Nanobody variants against a flowering plant prefoldin

The target was prefoldin from Mesangiospermae: MAFTATASSSSGPTNKASAAADPKVGLLRELKSHEIAVDELNHLPSSRAVYQRNGNLFFRMTIQKATAMEQRELDSAKAKLKVLDASS

The starting nanobody, numbered sequentially along its chain: QVQLVESGGGLVQAEGSLRLSCLVSGDTFIYGSFGWYRQAPGKQREFVARIYSHNFIIYADSVRGRFTISKDNSKKTLYLQMGSLQPEDTAVYYCRLSYYGSYWGQGTQVTVSS

Co-folded model of the target and the binder:
Amino acid sequence: MAFTATASSSSGPTNKASAAADPKVGLLRELKSHEIAVDELNHLPSSRAVYQRNGNLFFRMTIQKATAMEQRELDSAKAKLKVLDASS
Amino acid sequence: QVQLVESGGGLVQAEGSLRLSCLVSGDTFIYGSFGWYRQAPGKQREFVARIYSHNFIIYADSVRGRFTISKDNSKKTLYLQMGSLQPEDTAVYYCRLSYYGSYWGQGTQVTVSS
């Protein structure tokens, strides 16, 4: 059962409903997204070009750079999770 | 549970274009990693394109410059715009979601006649 949809009754739904009822759930989903990206990028040939879409523009970069960017985001999400766990 | 449904396949002449769609049910669309794969008769399923978080996009060399992957989060739909189609692009095309496992659609047939 998805725990985000059923847990929003006590939190102000107008300002937090789209971010999930529990900020830890949103952070865990973000963390998983970055884990998937790092894992999949590490399994690609190092010569494969990566494109990042930003609006109407595409930026070409290396697998190594894309992986480093995703790893940085993963580390940031893990750090945020530690803060939430320590303050609970 | 997650369901993926491909559509948009069909018969097209060489140098033609098609747009494939993959409608995704469930709550995972925003956070998942998505891709298109294809399988021609007698061949192994092969990677075509993937899109990750932060809109990182990777293409197989054989389709780069001709195919474009994109997503519409509001419609929970993954797209593959295919241009400059050639007979070797003939295959069943599958969408795939990576999120706590792999989920595959049933496939949509693309046939490119010469």
């Amino acid at each position: 059962m998805a725990f985000t949809a059923t847990a929003s009754s006590s939190s102000g739904p107008t300002n937090k409903a789209s971010a999930a009822a529990d900020p830890k759930v949103g952070l865990l989903r973000e963390l998983k997204s970055h884990e998937i990206a790092v894992d999949e990028l590490n399994h690609l040939p190092s010569s494969r070009a990566v494109y990042q879409r930003n609006g109407n523009l595409f930026f070409r970069m290396t697998i190594q750079k894309a992986t480093a960017m995703e790893q940085r985001e993963l580390d940031s999400a893990k750090a945020k999770l530690k803060v939430l766990d320590a303050s609970s | 549970q997650v369901q993926l449904v491909e559509s948009g396949g069909g018969l097209v002449q060489a140098e033609g274009s098609l747009r494939l769609s993959c409608l995704v049910s469930g709550d995972t669309f925003i956070y998942g990693s998505f891709g298109w794969y294809r399988q021609a008769p007698g061949k192994q399923r092969e990677f075509v394109a993937r899109i990750y978080s932060h809109n990182f996009i990777i293409y197989a060399d054989s389709v780069r410059g001709r195919f474009t992957i994109s997503k519409d989060n509001s419609k929970k739909t993954l797209y593959l715009q295919m241009g400059s189609l050639q007979p070797e692009d003939t295959a069943v095309y599958y969408c795939r979601l990576s999120y706590y496992g792999s989920y595959w659609g049933q496939g949509t047939q693309v046939t490119v006649s010469s």

All structures and binding effects here were computational predictions, with no experimental measurements behind them.

The first swap, F56D in the binder's CDR2, was predicted to diminish binding sharply. F56 had rested against the target's V50, Q52, M61, A66, M69 and E70, while the variant could not be placed reliably. A carboxylate was probably a poor match for a largely greasy patch bordered by a glutamate.

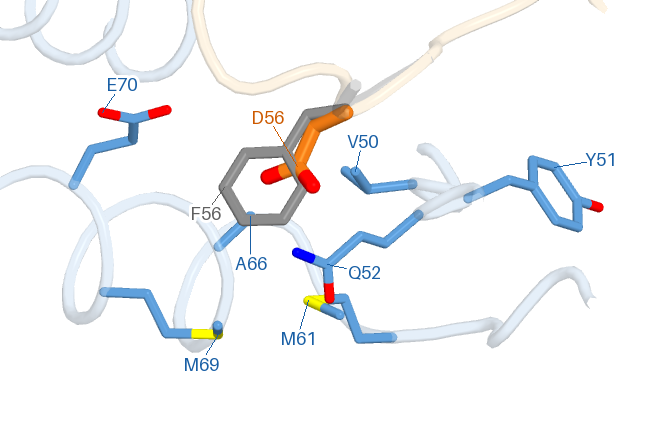
F56D laid onto the earlier pose near target V50, M61, M69 and E70, with the old side chain gray, the new one orange and target residues blue. Each close-up shows one of several predicted models, with close polar atoms joined by dashes; the text follows the consensus of the predictions, so the two can differ.

H54S+I58R, both in CDR2, was expected to be a much weaker binder. H54 had hydrogen-bonded to the target's E70 and, through backbone, Q52, while I58 had leaned on target L44, R48 and V50. No trustworthy pose emerged. An arginine beside R48 may have been unwelcome, but the two swaps could not be separated.

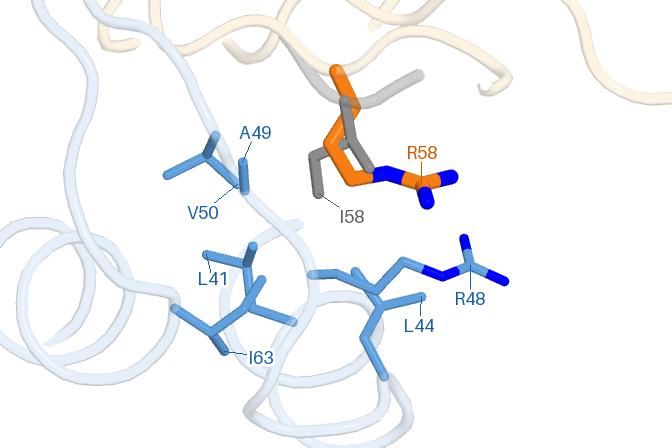
I58R with target L44, R48 and V50.

For Y52R, also in CDR2, the predicted effect was strongly negative. The tyrosine had covered A37 and E40 on a target helix and hydrogen-bonded to E40. Arginine might have paired with that glutamate, yet the model found no convincing placement, suggesting that the spot preferred an uncharged side chain.

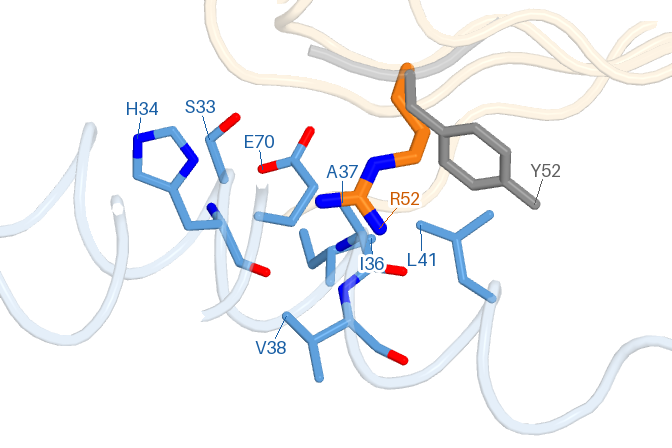
Y52R laid onto the earlier pose beside target I36, A37 and L41.

D27E in CDR1 left predicted binding essentially unchanged. The aspartate had only grazed the target's R29, and the longer glutamate made no lasting contact, as might be expected at the rim of an interface.

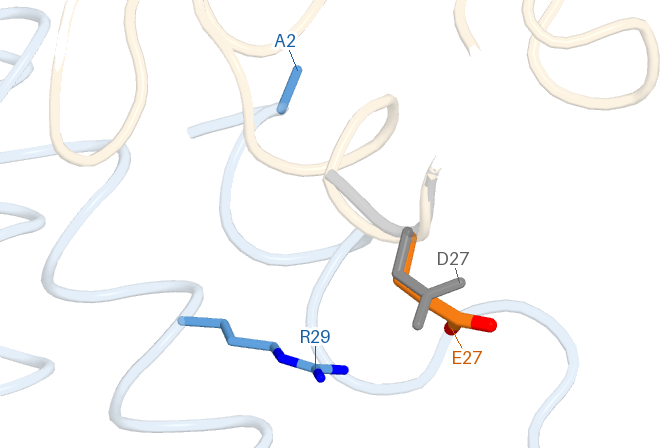
D27E with target A2 and R29.

With S53Y in CDR2, the predicted effect was about neutral. The serine's hydrogen bond to target E70 gave way to a ring lying against target E30, S33 and H34. Elsewhere, binder Y31 gained a backbone hydrogen bond to target S33, while binder H54 lost its bond to Q52. Gains and losses apparently cancelled, and the starting nanobody remained the best design so far.

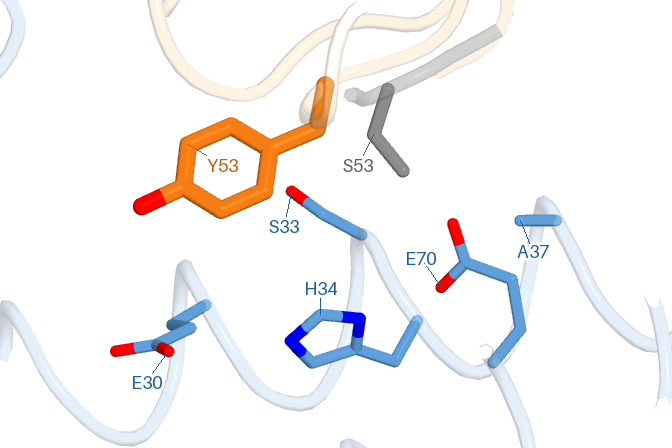
S53Y among target E30, S33, H34 and E70.

Predicted binding was reduced by N55G+S98G. In CDR2, N55 had lain against the target's strand residue R53 and joined it backbone to backbone; in CDR3, S98 had hydrogen-bonded to target E40. The variant's pose was uncertain. Glycine removes side chains and loosens loops, and either swap could have been responsible.

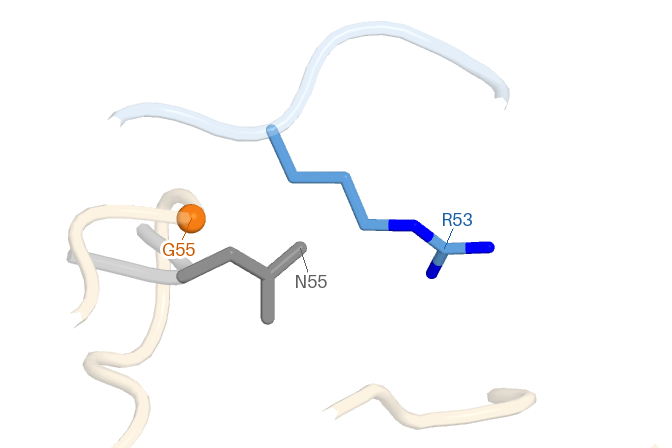
N55G beside target R53.

R50D+Y59V, in CDR2, was expected to be a weaker binder. R50 had formed a salt bridge with the target's E40, and Y59 had sat against target Y51. The new design had no dependable pose. Putting acid opposite acid was a plausible cause, though the missing aromatic ring may also have mattered.

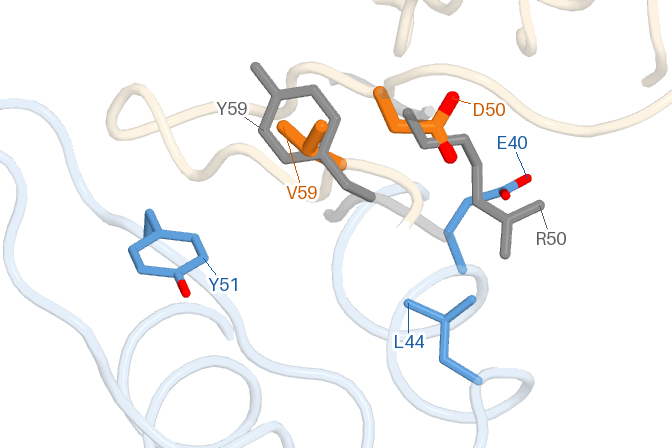
R50D and Y59V with target E40, L44 and Y51.

F56L+R96Y was predicted to boost binding and became the best design so far. Leucine kept the phenylalanine's contacts with target V50, Q52, M61, M69 and E70, giving up A66. In CDR3, R96 had merely brushed target E40, and Y96 had no consistent contact. Binder S33 also lost its hydrogen bond to E40. These contacts did not explain the gain or assign it to either swap, but the patch evidently tolerated a smaller hydrophobe.

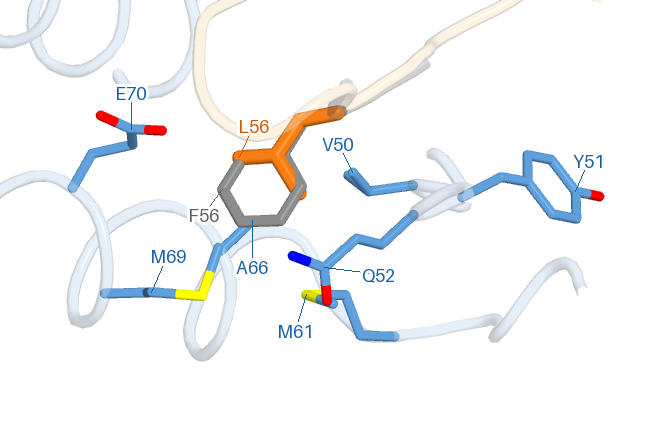
F56L against target V50, Q52, M61, M69 and E70.

Adding Y99W in CDR3 improved predicted binding again, and it was carried forward. In the preceding design the tyrosine had engaged only the target's K32, whereas tryptophan spread across R29, K32, S33 and I36. The broad indole probably suited this helix face, where the hydrocarbon stems of arginine and lysine add to the nonpolar surface. Binder H54 meanwhile traded its hydrogen bond to E70 for contact with M69.

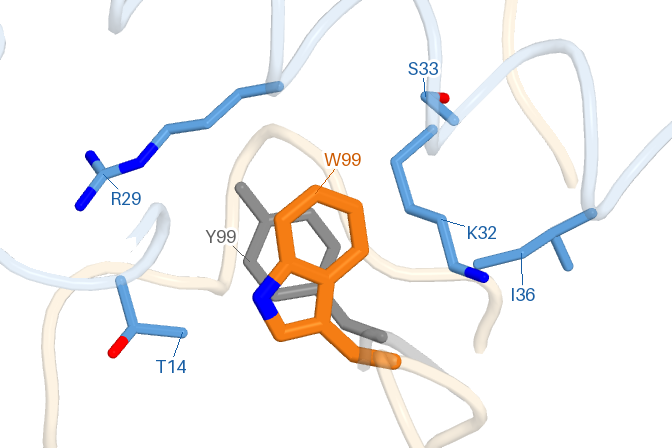
Y99W alongside target R29, K32, S33 and I36.

The CDR1 swap S33Y had a large negative predicted effect. The serine had sat lightly against target I36 and E40. Tyrosine pressed on I36, but binder Y31 lost contact with target E30, and binder S53 and H54 lost hydrogen bonds to H34 and Q52, respectively. The bulky ring may have nudged neighbouring loops out of position.

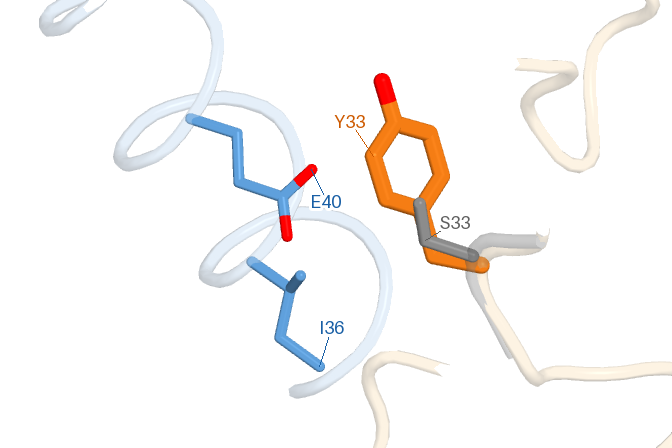
S33Y near target I36 and E40.

R50W was expected to be a far weaker binder. The salt bridge with target E40 disappeared, and tryptophan scarcely reached that residue. Binder Y52 lost its hydrogen bond to E40, and binder S53 lost those to H34 and E70. New packing elsewhere, on target R48 and L41, did not compensate. Together with the earlier aspartate variant, this pointed to a need for positive charge here.

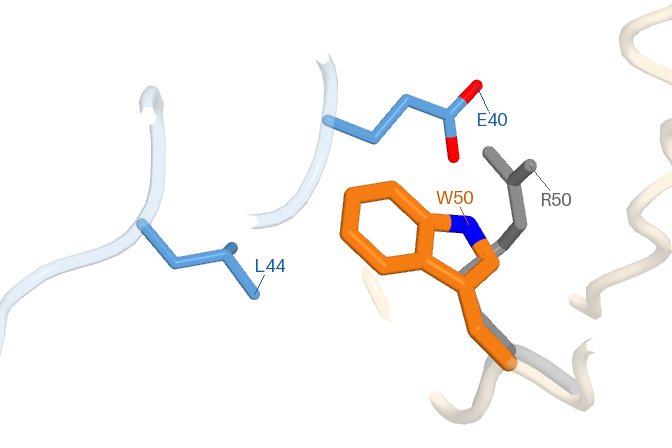
R50W with target E40 and L44.

I57F in CDR2 reduced predicted binding. Phenylalanine preserved the backbone pairing with the target's strand residue Y51 and added packing on target Y51, R53 and F58. Binder H54 lost its backbone bond to Q52, although other hydrogen bonds appeared. The contacts offered no clear explanation; touching more of the target was not enough.

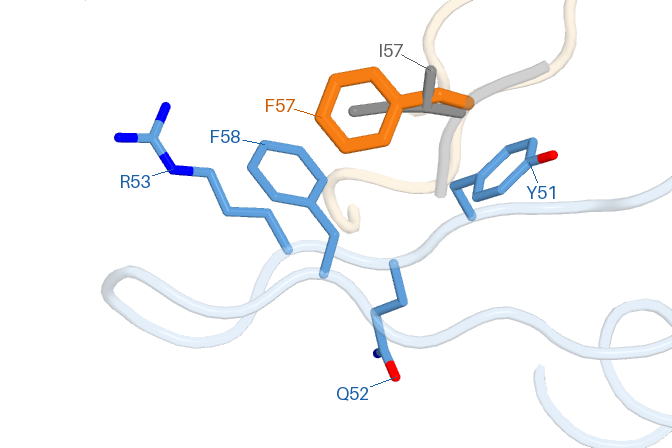
I57F against target Y51, R53 and F58.

Y52L was expected to be a stronger binder, and it joined F56L, R96Y and Y99W in the best design so far. Leucine gave up the tyrosine's hydrogen bond to target E40 but still covered A37 and E40, and it reached L41 as well. Binder S33 regained its bond to E40, while H54 lost contacts with Q52, M69 and E73. A compact hydrophobe seemed to fit this stretch of helix better than tyrosine or the charged arginine.

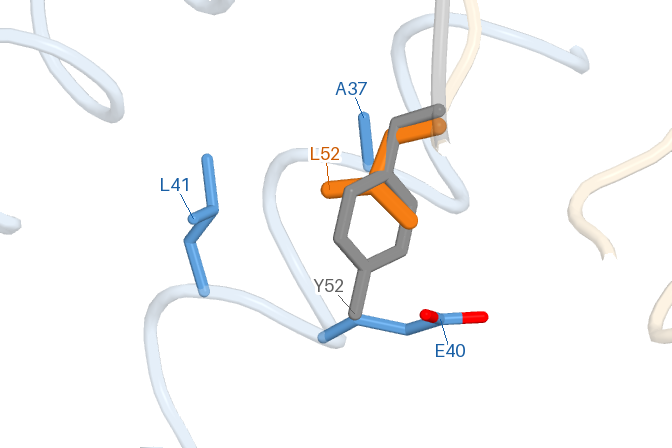
Y52L against target A37, E40 and L41.

The predicted effect of S33K+I58W was negative. Lysine replaced the serine's hydrogen bond to target E40 with a salt bridge and touched I36. Tryptophan kept the isoleucine's contacts with target L44, R48 and V50 and added L41. However, binder L52 came away from E40, and binder S53 lost its bond to E70. Crowding was a possible cause, though it could not be pinned on either swap.

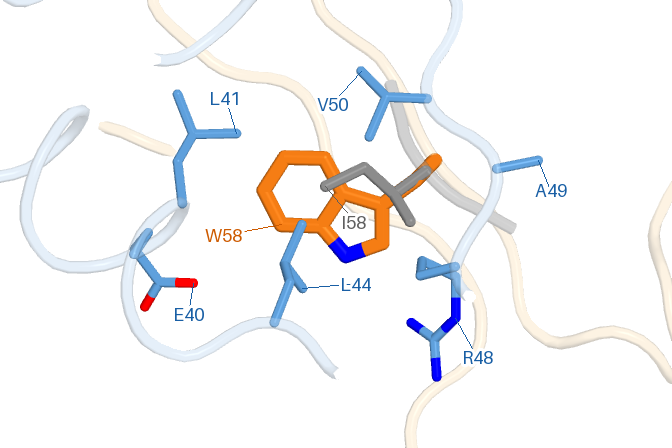
I58W among target L41, L44, R48 and V50.

Y31A+I57V was predicted to diminish binding. In CDR1, alanine retained the backbone bond to target S33 but lost the tyrosine's packing on R29 and E30, and binder D27 lost a salt bridge with R29. Valine maintained the pairing with target Y51 and the contact with F58, and also packed against Y51. The missing ring looked the likelier cause, but neither swap was tried alone.

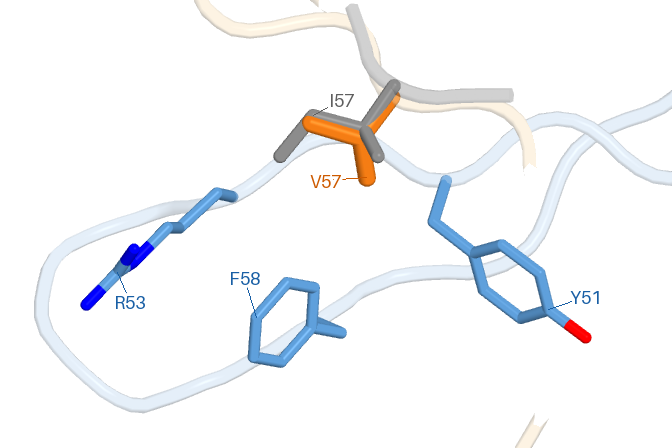
I57V beside target Y51, R53 and F58.

Predicted binding also fell with L52M+L56N. Methionine held on to target A37 and L41 but not E40. Asparagine still touched target V50 and formed hydrogen bonds to Q52 and E70, but lost M69. Echoing F56D, this suggested that polar groups were a poor substitute for hydrophobic cover at position 56, although the methionine may have contributed.

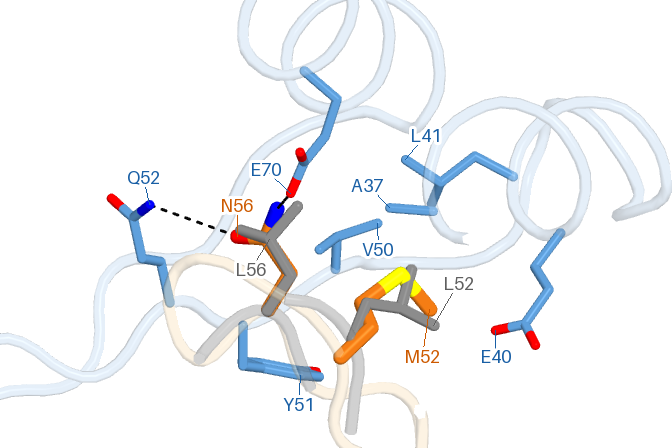
L56N and L52M with target A37, L41, V50, Q52 and E70.

I30S in CDR1 made no appreciable difference to predicted binding and was not kept. Neither side chain engaged the target consistently, and the loss of binder Y31's contact with target E30 had little apparent consequence.

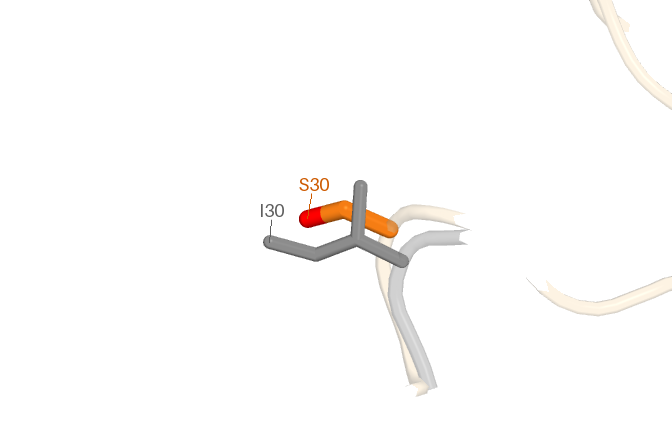
I30S, with no target residue close enough to be drawn.

The best design overall carried Y52L+F56L+R96Y+Y99W. It was expected to be a much stronger binder than the starting nanobody, with moderate confidence in the modelled interface.

Its sequence was: QVQLVESGGGLVQAEGSLRLSCLVSGDTFIYGSFGWYRQAPGKQREFVARILSHNLIIYADSVRGRFTISKDNSKKTLYLQMGSLQPEDTAVYYCYLSWYGSYWGQGTQVTVSS

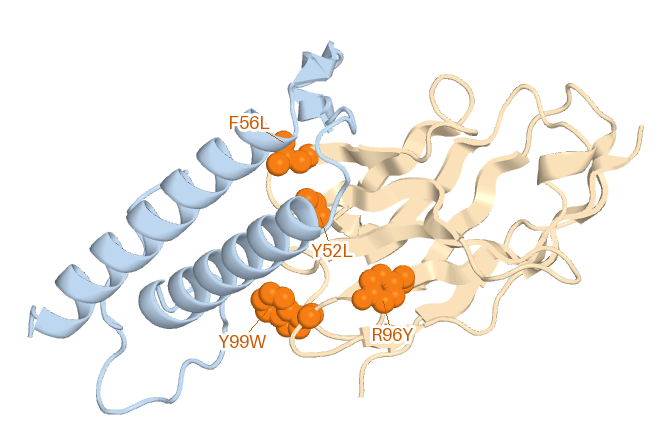
The final complex, with the target pale blue, the binder pale orange and the side chains that differ from the start as orange spheres.

The predictions favored a binder that gripped both the target's helix from R29 to L41 and its strand from V50 to R53. On the helix, they favored arginine at binder position 50 to pair with E40, leucine at 52 against A37 and L41, tryptophan at 99 across R29 to I36, and a small serine at 33. Tyrosine at 31 probably helped too. On the strand, binder residues 55 and 57 supplied backbone pairing, with isoleucine the preferred side chain at 57. Alongside them, a hydrophobe such as leucine at 56 covered V50 and M69, and isoleucine at 58 met L44 and V50.

The predictions argued against losing the positive charge at binder position 50, adding charge at 52 or 56, and placing bulky rings at 33 or 57. Evidence from paired swaps also cautioned against a polar residue at 56, larger residues at 58 and glycines at 55 and 98. Positions 27, 30 and 53 tolerated the swaps tried, and extra contacts alone were no guarantee of better predicted binding.